# A minibinder against an anti-sigma factor antagonist, trial by trial

The most distinctive residue of this site is a cysteine. It sits on a helix of the target among other greasy side chains, with arginines close by. The target is an anti-sigma factor antagonist from Rhodobacterales, a protein of the family that helps control sigma factors by binding their inhibitors. The binder is a 65-residue minibinder with three helices. Every structure and every binding outcome here is a computer estimate; none has been measured.

Target sequence: MIHTSKHAPHIIAVRPGVERLTAVNSKAFKEEVVALIEDGASHLVIDFAEVSFLDSSGLGALTGVLKRIGHRGDLVVCGLNSDVTQMFKICRMDRVFKSYRDVDAAVLAMSESL

Starting binder sequence: SDEEVEELIEELLKAFEGKSKRLRDFLRELASDARKAMKNPGKAKEAKILVDLLKELKEIFIDEN

This is the structural model for those sequences.
């Protein structure tokens, strides 16, 4: 379900491949992204440009990915619409995940911090 | 219930003791917000969102662990 693009040796951008990230698909999304980490990905950009809705299950999946990364890397987000941004704020996710306008901005920021 | 949510928060706080400062601070702030929202009838929707997230975190950090 996810779509990936490699932007640097250790930076992978991930599109969830769904318009709505909810209980129906959040576990599968998390498992697919965790598989990338197990294969060596350390720095992930989750691109929400096509995601119009996200609930507590989707937010939980993001924290599960962050748990798997641990101290070895980082996970950032980009492309949040206003509704998803509001959900992030309610749940304090804006204090957990750095958010960027788009993939290019996120990749630039991650590259500069490495 | 309020009692069930408090038990959930206590379990999570214990589970997060070995996690990063970012995650520990996040959980403490989330728990504080959930408690406040549960006491405010005007924030029932926010309270449900926060409690649902706490339940998801239990599955991820406790049940799957």
């Amino acid at each position: 379900m996810i779509h990936t693009s490699k932007h640097a040796p250790h930076i992978i951008a991930v599109r969830p491949g769904v318009e709505r990230l909810t209980a129906v698909n959040s576990k599968a999304f998390k498992e697919e992204v965790v598989a990338l980490i197990e294969d060596g990905a350390s720095h992930l950009v989750i691109d929400f440009a096509e995601v119009s809705f996200l609930d507590s299950s989707g937010l939980g999946a993001l924290t599960g990915v962050l748990k798997r990364i641990g101290h070895r890397g980082d996970l950032v987000v980009c492309g949040l619409n206003s509704d998803v941004t509001q959900m992030f704020k309610i749940c304090r996710m804006d204090r957990v995940f750095k958010s960027y306008r788009d993939v290019d901005a996120a990749v630039l920021a991650m590259s500069e911090s490495l | 219930s309020d009692e069930e949510v408090e038990e959930l928060i206590e379990e999570l706080l214990k589970a997060f003791e070995g996690k990063s400062k970012r995650l520990r601070d996040f959980l403490r702030e989330l728990a504080s917000d959930a408690r406040k929202a549960m006491k405010n009838p005007g924030k029932a929707k926010e309270a449900k969102i926060l409690v649902d997230l706490l339940k998801e975190l239990k599955e991820i950090f406790i049940d799957e662990n």

The cysteine is C91 of the target. Around it lie the target's M87, I90 and M93, and beyond them R92, R95 and V96. A second stretch of the target, S56 to K67, offers small residues (S56, S57, G60, T63, G64) alongside L59 and L66. In the starting model, the binder's helix 3 covers both regions: L50 and L53 rest against C91, L57 against T63, and I60 against G60 and G64. Its helix 2 supplies charge, with R22 pairing with D74, and E29 and D33 pairing with R92. This design is the first baseline, and each trial substitutes residues of the binder only.

Trial 1. The substitutions are R to E at position 22, on helix 2, and L to V at position 53, on helix 3. Predicted binding is reduced, and the baseline stays. R22 had paired with the target's D74 and bonded to the backbone of V96; E22 has no steady contact. V53 keeps C91 and gains S56 but loses L59 and M93. A likely reason is that E22 brings negative charge towards an acidic residue, though the smaller V53 may matter as much.

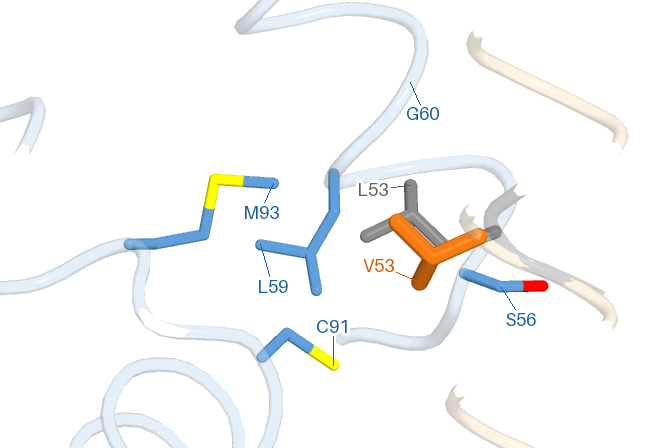
L53V in the binder, with the old side chain in gray, the new one in orange and the target's S56, L59, G60, C91 and M93 in blue. Here and below, any dashes link polar atoms that lie close in one sampled model; the text follows the consensus of the predictions, so the two can differ.

Trial 2. Two neighbors on helix 3 change: D to S at position 52 and L to Q at position 53. The variant is expected to be a much weaker binder, so the baseline is kept. S52, like D52, only grazes the target's S56. Q53 still reaches C91 and M93 but loses L59, and nearby L50 loses C91, even as I49, E56 and F61 each gain a contact. Perhaps a polar amide is a poor match for this greasy pocket.

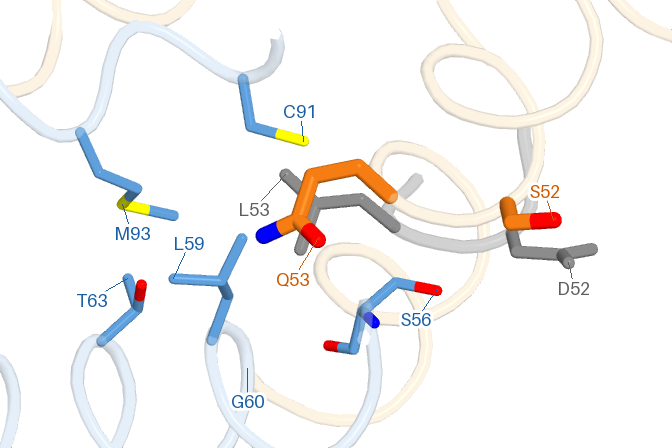
L53Q and D52S in the binder, near the target's S56, L59, G60, T63, C91 and M93.

Trial 3. Here L becomes M at position 50, on helix 3, and N becomes Y at position 65, in the loop at the chain's end. Predicted binding is essentially unchanged, and the baseline stays. M50 touches the target's I90 and C91 more lightly than L50 did. Y65, in turn, lies against K67, which N65 only brushed, and I49 picks up I90. The small losses and gains may simply offset each other.

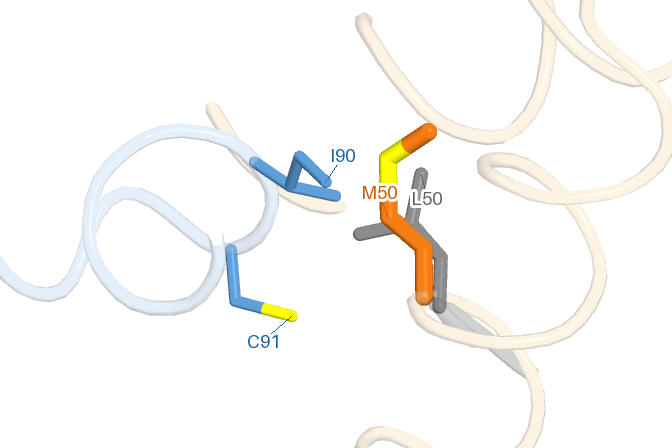
L50M in the binder, facing the target's I90 and C91.

Trial 4. The substitutions are E to D at position 29, on helix 2, and I to R at position 49, on helix 3. This pair is predicted to weaken binding greatly, and it is not carried forward. D29 keeps its salt bridge with the target's R95 but loses the one with R92. R49 keeps both contacts of I49: a hydrogen bond from its own backbone to S56, and packing against M87. The contacts therefore explain little of so large a drop; a charged side chain beside greasy M87 may be costly.

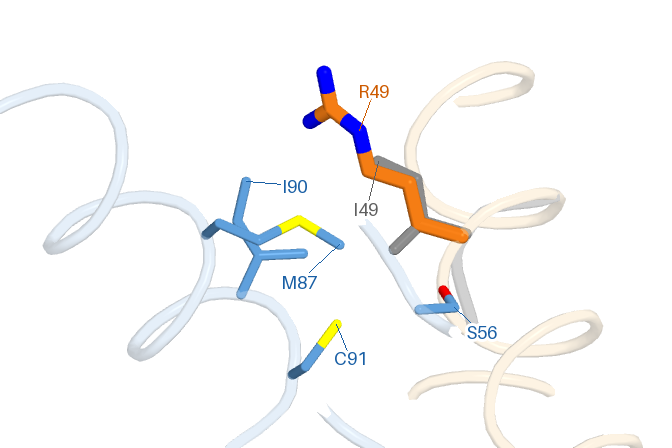
I49R in the binder, near the target's S56, M87, I90 and C91.

Trial 5. L changes to M at position 30, on helix 2, and to D at position 53, on helix 3. Predicted binding is strongly reduced, and the baseline remains. In the baseline both leucines touch the target's C91, and L53 also covers L59 and M93. The variant has no reliably modelled placement, so its new contacts cannot be read. A negative charge at position 53, among hydrophobic neighbors, is a plausible cause, but L30M was not tested separately.

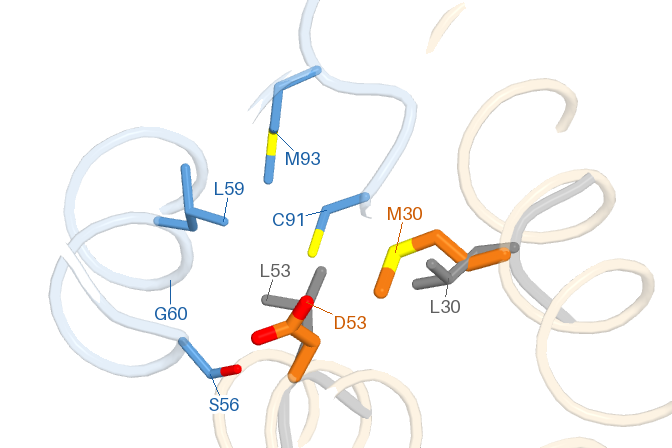
L53D and L30M in the binder, laid onto the earlier design's pose, with the target's S56, L59, G60, C91 and M93.

Trial 6. Two helix 2 residues are replaced: R to N at position 22 and E to A at position 29. Predicted binding is about the same, and the baseline is retained. N22 makes no steady contact, so the salt bridge with the target's D74 is gone. A29 still rests against R92 but can no longer pair with R92 or R95. These surface charge pairs, it seems, add little net binding in this design.

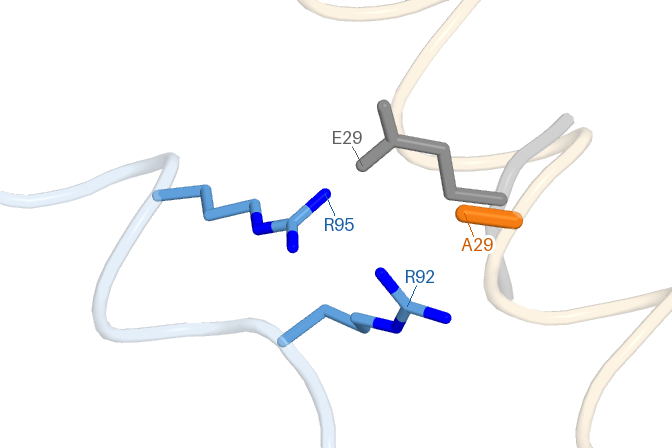
E29A in the binder, beside the target's R92 and R95.

Trial 7. The substitutions are L to V at position 23, on helix 2, and D to Y at position 52, on helix 3. The variant is expected to be a far weaker binder, and the baseline stays. Beforehand, L23 made only slight contact with the target's L66, and D52 only slight contact with S56. The model finds no dependable pose for the variant. Such minor starting contacts do not explain so large a loss, and the cause stays open.

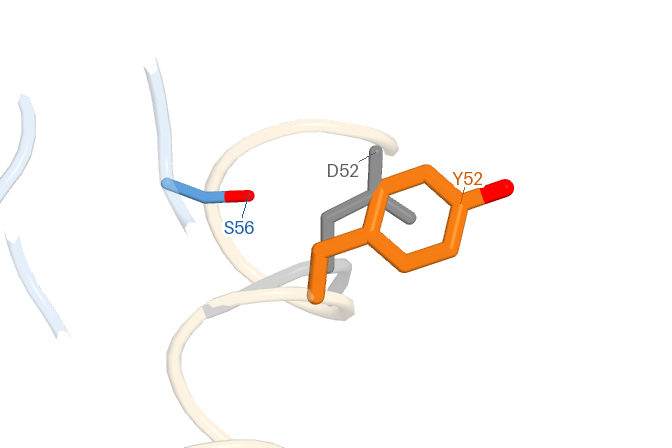
D52Y in the binder, near the target's S56.

Trial 8. D becomes E at position 33, on helix 2, and F becomes Y at position 61, on helix 3. Predicted binding holds level, and the baseline is kept. E33 lies against the target's R92, though the salt bridge that D33 made is no longer seen. Y61 covers K67 just as F61 did. Both substitutions are conservative, one keeping the negative charge and the other the aromatic ring, which probably accounts for the small effect.

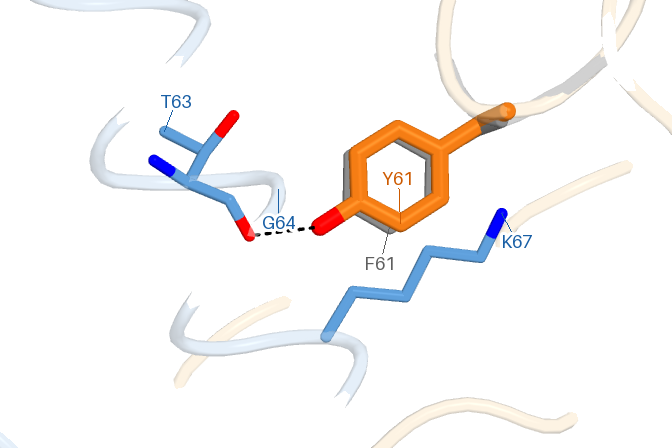
F61Y in the binder, near the target's T63, G64 and K67.

Trial 9. Four residues change together: F to L at position 26, on helix 2, and D to Q at position 52, L to T at position 57 and I to Q at position 60, all on helix 3. The set is predicted to weaken binding severely, and none of it is carried forward. F26 had covered the target's R92, M93 and V96, L57 had covered T63, and I60 had covered G60 and G64. No trustworthy pose emerges for the variant. Loss of hydrophobic surface at several points is a reasonable inference, but no single substitution can be blamed.

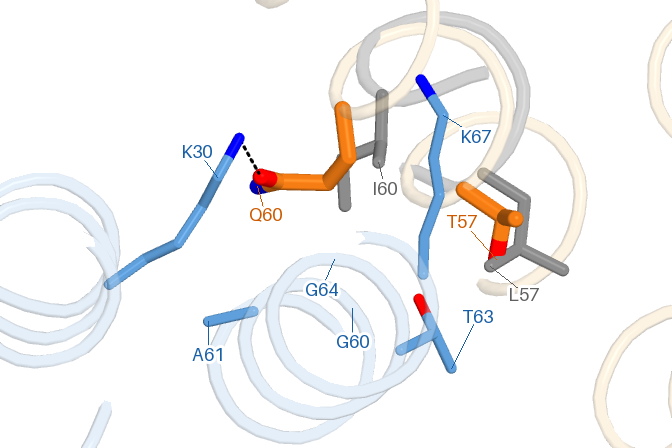
I60Q and L57T in the binder, near the target's K30, G60, A61, T63, G64 and K67.

Trial 10. The substitutions are F to Q at position 26, on helix 2, and I to V at position 60, on helix 3. Predicted binding is greatly reduced, and the baseline stands. Q26 touches the target's R95 and V96 but gives up R92 and M93. V60 keeps G64 and its own backbone's hydrogen bond to K67, while losing G60. L53 also loses M93. Polar Q26 may be a poor stand-in for an aromatic ring beside M93, though I60V could contribute.

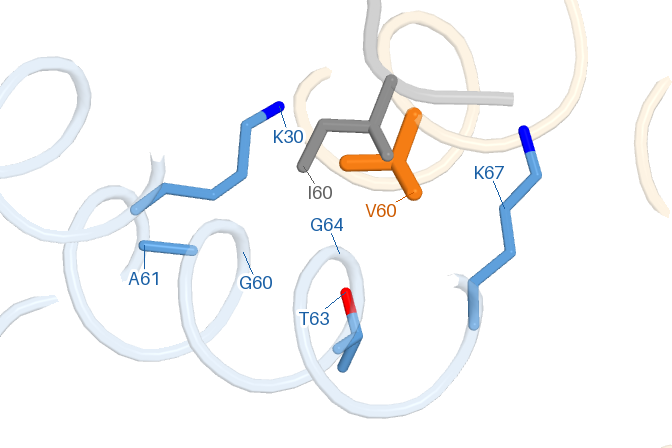
I60V in the binder, near the target's K30, G60, A61, T63, G64 and K67.

Trial 11. L is cut back to A at position 57, on helix 3, and N becomes S at position 65, in the end loop. The result is expected to be a much weaker binder, so the baseline does not move. L57 had rested against the target's T63, while N65 had only brushed K67. The variant's placement is too uncertain to compare. The lost hydrophobic bulk at position 57 is the likelier culprit, given how little N65 did.

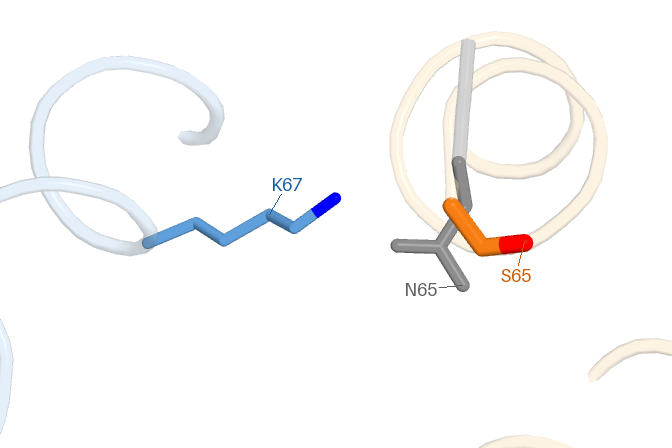
N65S in the binder, near the target's K67.

Trial 12. E becomes I at position 29, on helix 2, and N becomes F at position 65, in the end loop. Predicted binding is reduced, and the baseline is unchanged. I29 still lies against the target's R92 but has no charge to pair with R92 or R95. F65 finds no steady contact, while I49 gains I90. The contacts do not settle the cause: trial 6 lost the same E29 salt bridges at no clear cost.

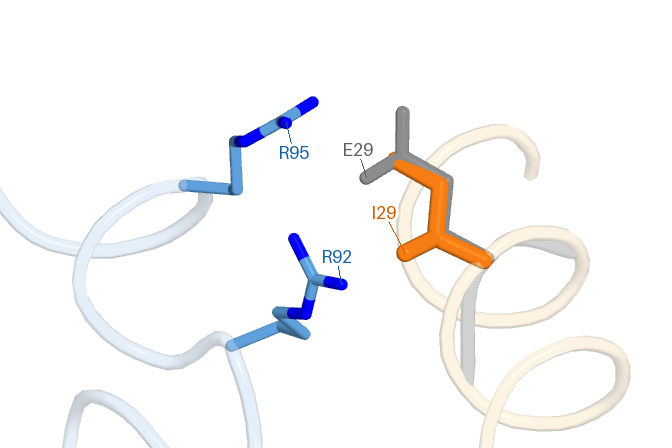
E29I in the binder, beside the target's R92 and R95.

Trial 13. The substitutions are K to E at position 19, in the loop before helix 2, and L to F at position 23, on helix 2. Predicted binding is improved, and both residues enter the new baseline. K19 had no steady contact; E19 forms a salt bridge with the target's K67. F23 lies against T63, L66 and K67, where L23 only grazed L66. F61 gains T63, while I60's backbone loses its bond to K67. Opposite charge at one position and a larger hydrophobic surface at the other both plausibly help, but their shares are unknown.

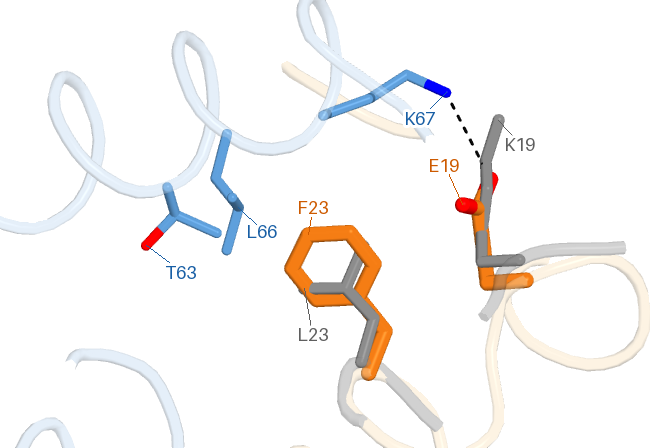
L23F and K19E in the binder, near the target's T63, L66 and K67.

Trial 14. Four substitutions are added to that baseline: L to T at position 13, on helix 1; E to L at position 29, on helix 2; and L to Q at position 50 and L to M at position 53, on helix 3. The variant is expected to be a stronger binder, and all four are carried forward. T13, like L13, touches nothing. L29 swaps salt bridges for packing against the target's R92 and R95. Q50's side chain bonds to the backbone of I90, though C91 is lost. M53 keeps L59, C91 and M93 and adds S56. Long, hydrophobic M53 seems well suited to its pocket, but the gain belongs to the set.

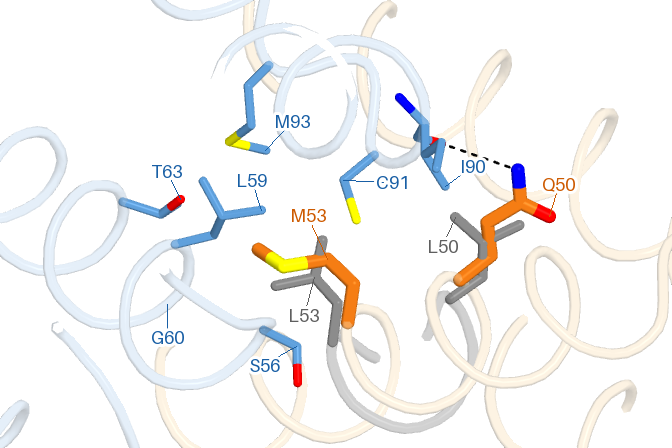
L53M and L50Q in the binder, near the target's S56, L59, G60, T63, I90, C91 and M93.

Trial 15. The substitutions are F to A at position 26, on helix 2, and L to F at position 57, on helix 3. Predicted binding is improved again, and both join the baseline. A26 keeps only faint contact with the target's R92, M93 and V96. F57 lies against T63 and M93, where L57 had only slight contact with T63. F23 shifts from K67 to V96, and L30 gains R92. The larger aromatic surface of F57 may make up for what position 26 gives away.

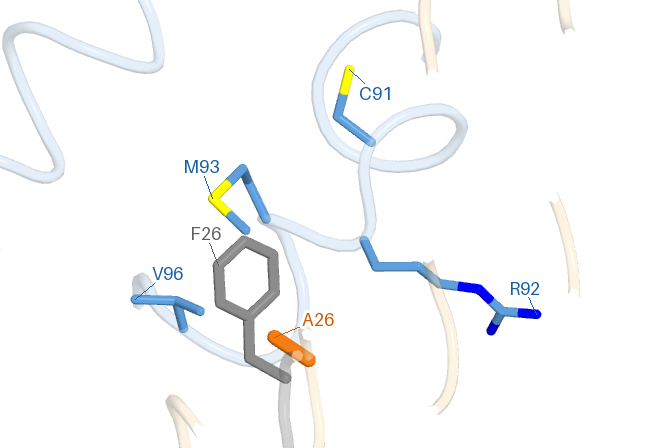
F26A in the binder, near the target's C91, R92, M93 and V96.

Trial 16. Four residues change: R to M at position 22, F to R at position 23 and L to M at position 30, all on helix 2, and E to M at position 56, on helix 3. Predicted binding is strongly reduced, and the baseline stays. The whole binder shifts. M22 leaves the target's D74 and V96 for K98; R23 keeps L66 and bonds to the backbone of G70 and G73 but loses T63 and V96; E19 loses K67. Swapping aromatic F23 for a charged residue may remove an anchor, but four changes and a moved pose blur the cause.

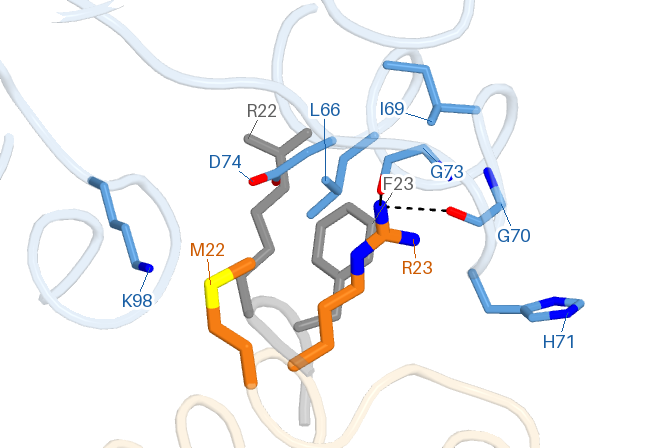
F23R and R22M, with the old binder laid onto the new pose, near the target's L66, I69, G70, H71, G73, D74 and K98.

The best design overall is therefore the one from trial 15, predicted to bind far more strongly than the start. It carries K19E, L23F, F26A, E29L, L50Q, L53M and L57F, plus L13T, which touches nothing.

Final binder sequence: SDEEVEELIEELTKAFEGESKRFRDALRLLASDARKAMKNPGKAKEAKIQVDMLKEFKEIFIDEN

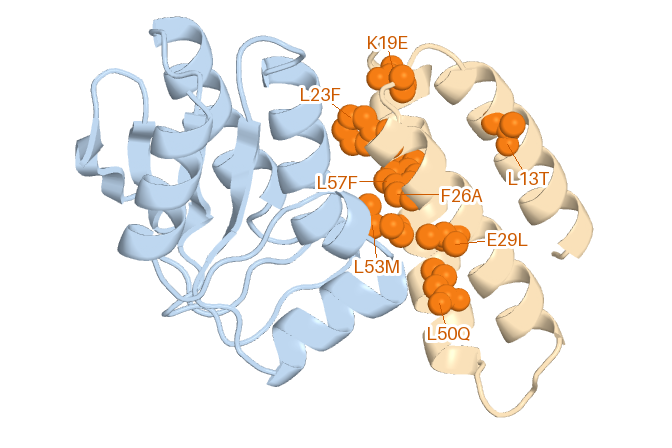
The whole final complex, with the target in pale blue, the binder in pale orange and the side chains that differ from the start as orange spheres.

What the predictions favor is a greasy core with charge at its edges. Position 53 carries the center, facing L59 and C91: L and M serve there, while every set containing V, Q or D lost ground. Position 57 favors bulk against T63, with F in the best design and A and T only in losing sets. Position 60 is best left as I, since V and Q both appeared in large losses. Position 23 favors F against T63, L66 and V96.

At the edges, E19 suits K67, and an acid at position 33 suits R92. R22 pairs with D74, yet N was tolerated there alongside E29A. Position 29 is less clear: A was neutral, I came with a loss and L with a gain. Position 50 accepts M or Q, and position 26 depends on its surroundings, with A appearing in a gain only after F23 was in place.

The predictions advise against polar or charged side chains at position 53 and charge at position 49, and against disturbing several contact residues at once. Most substitutions were tested in company, so these remain leanings, not rules.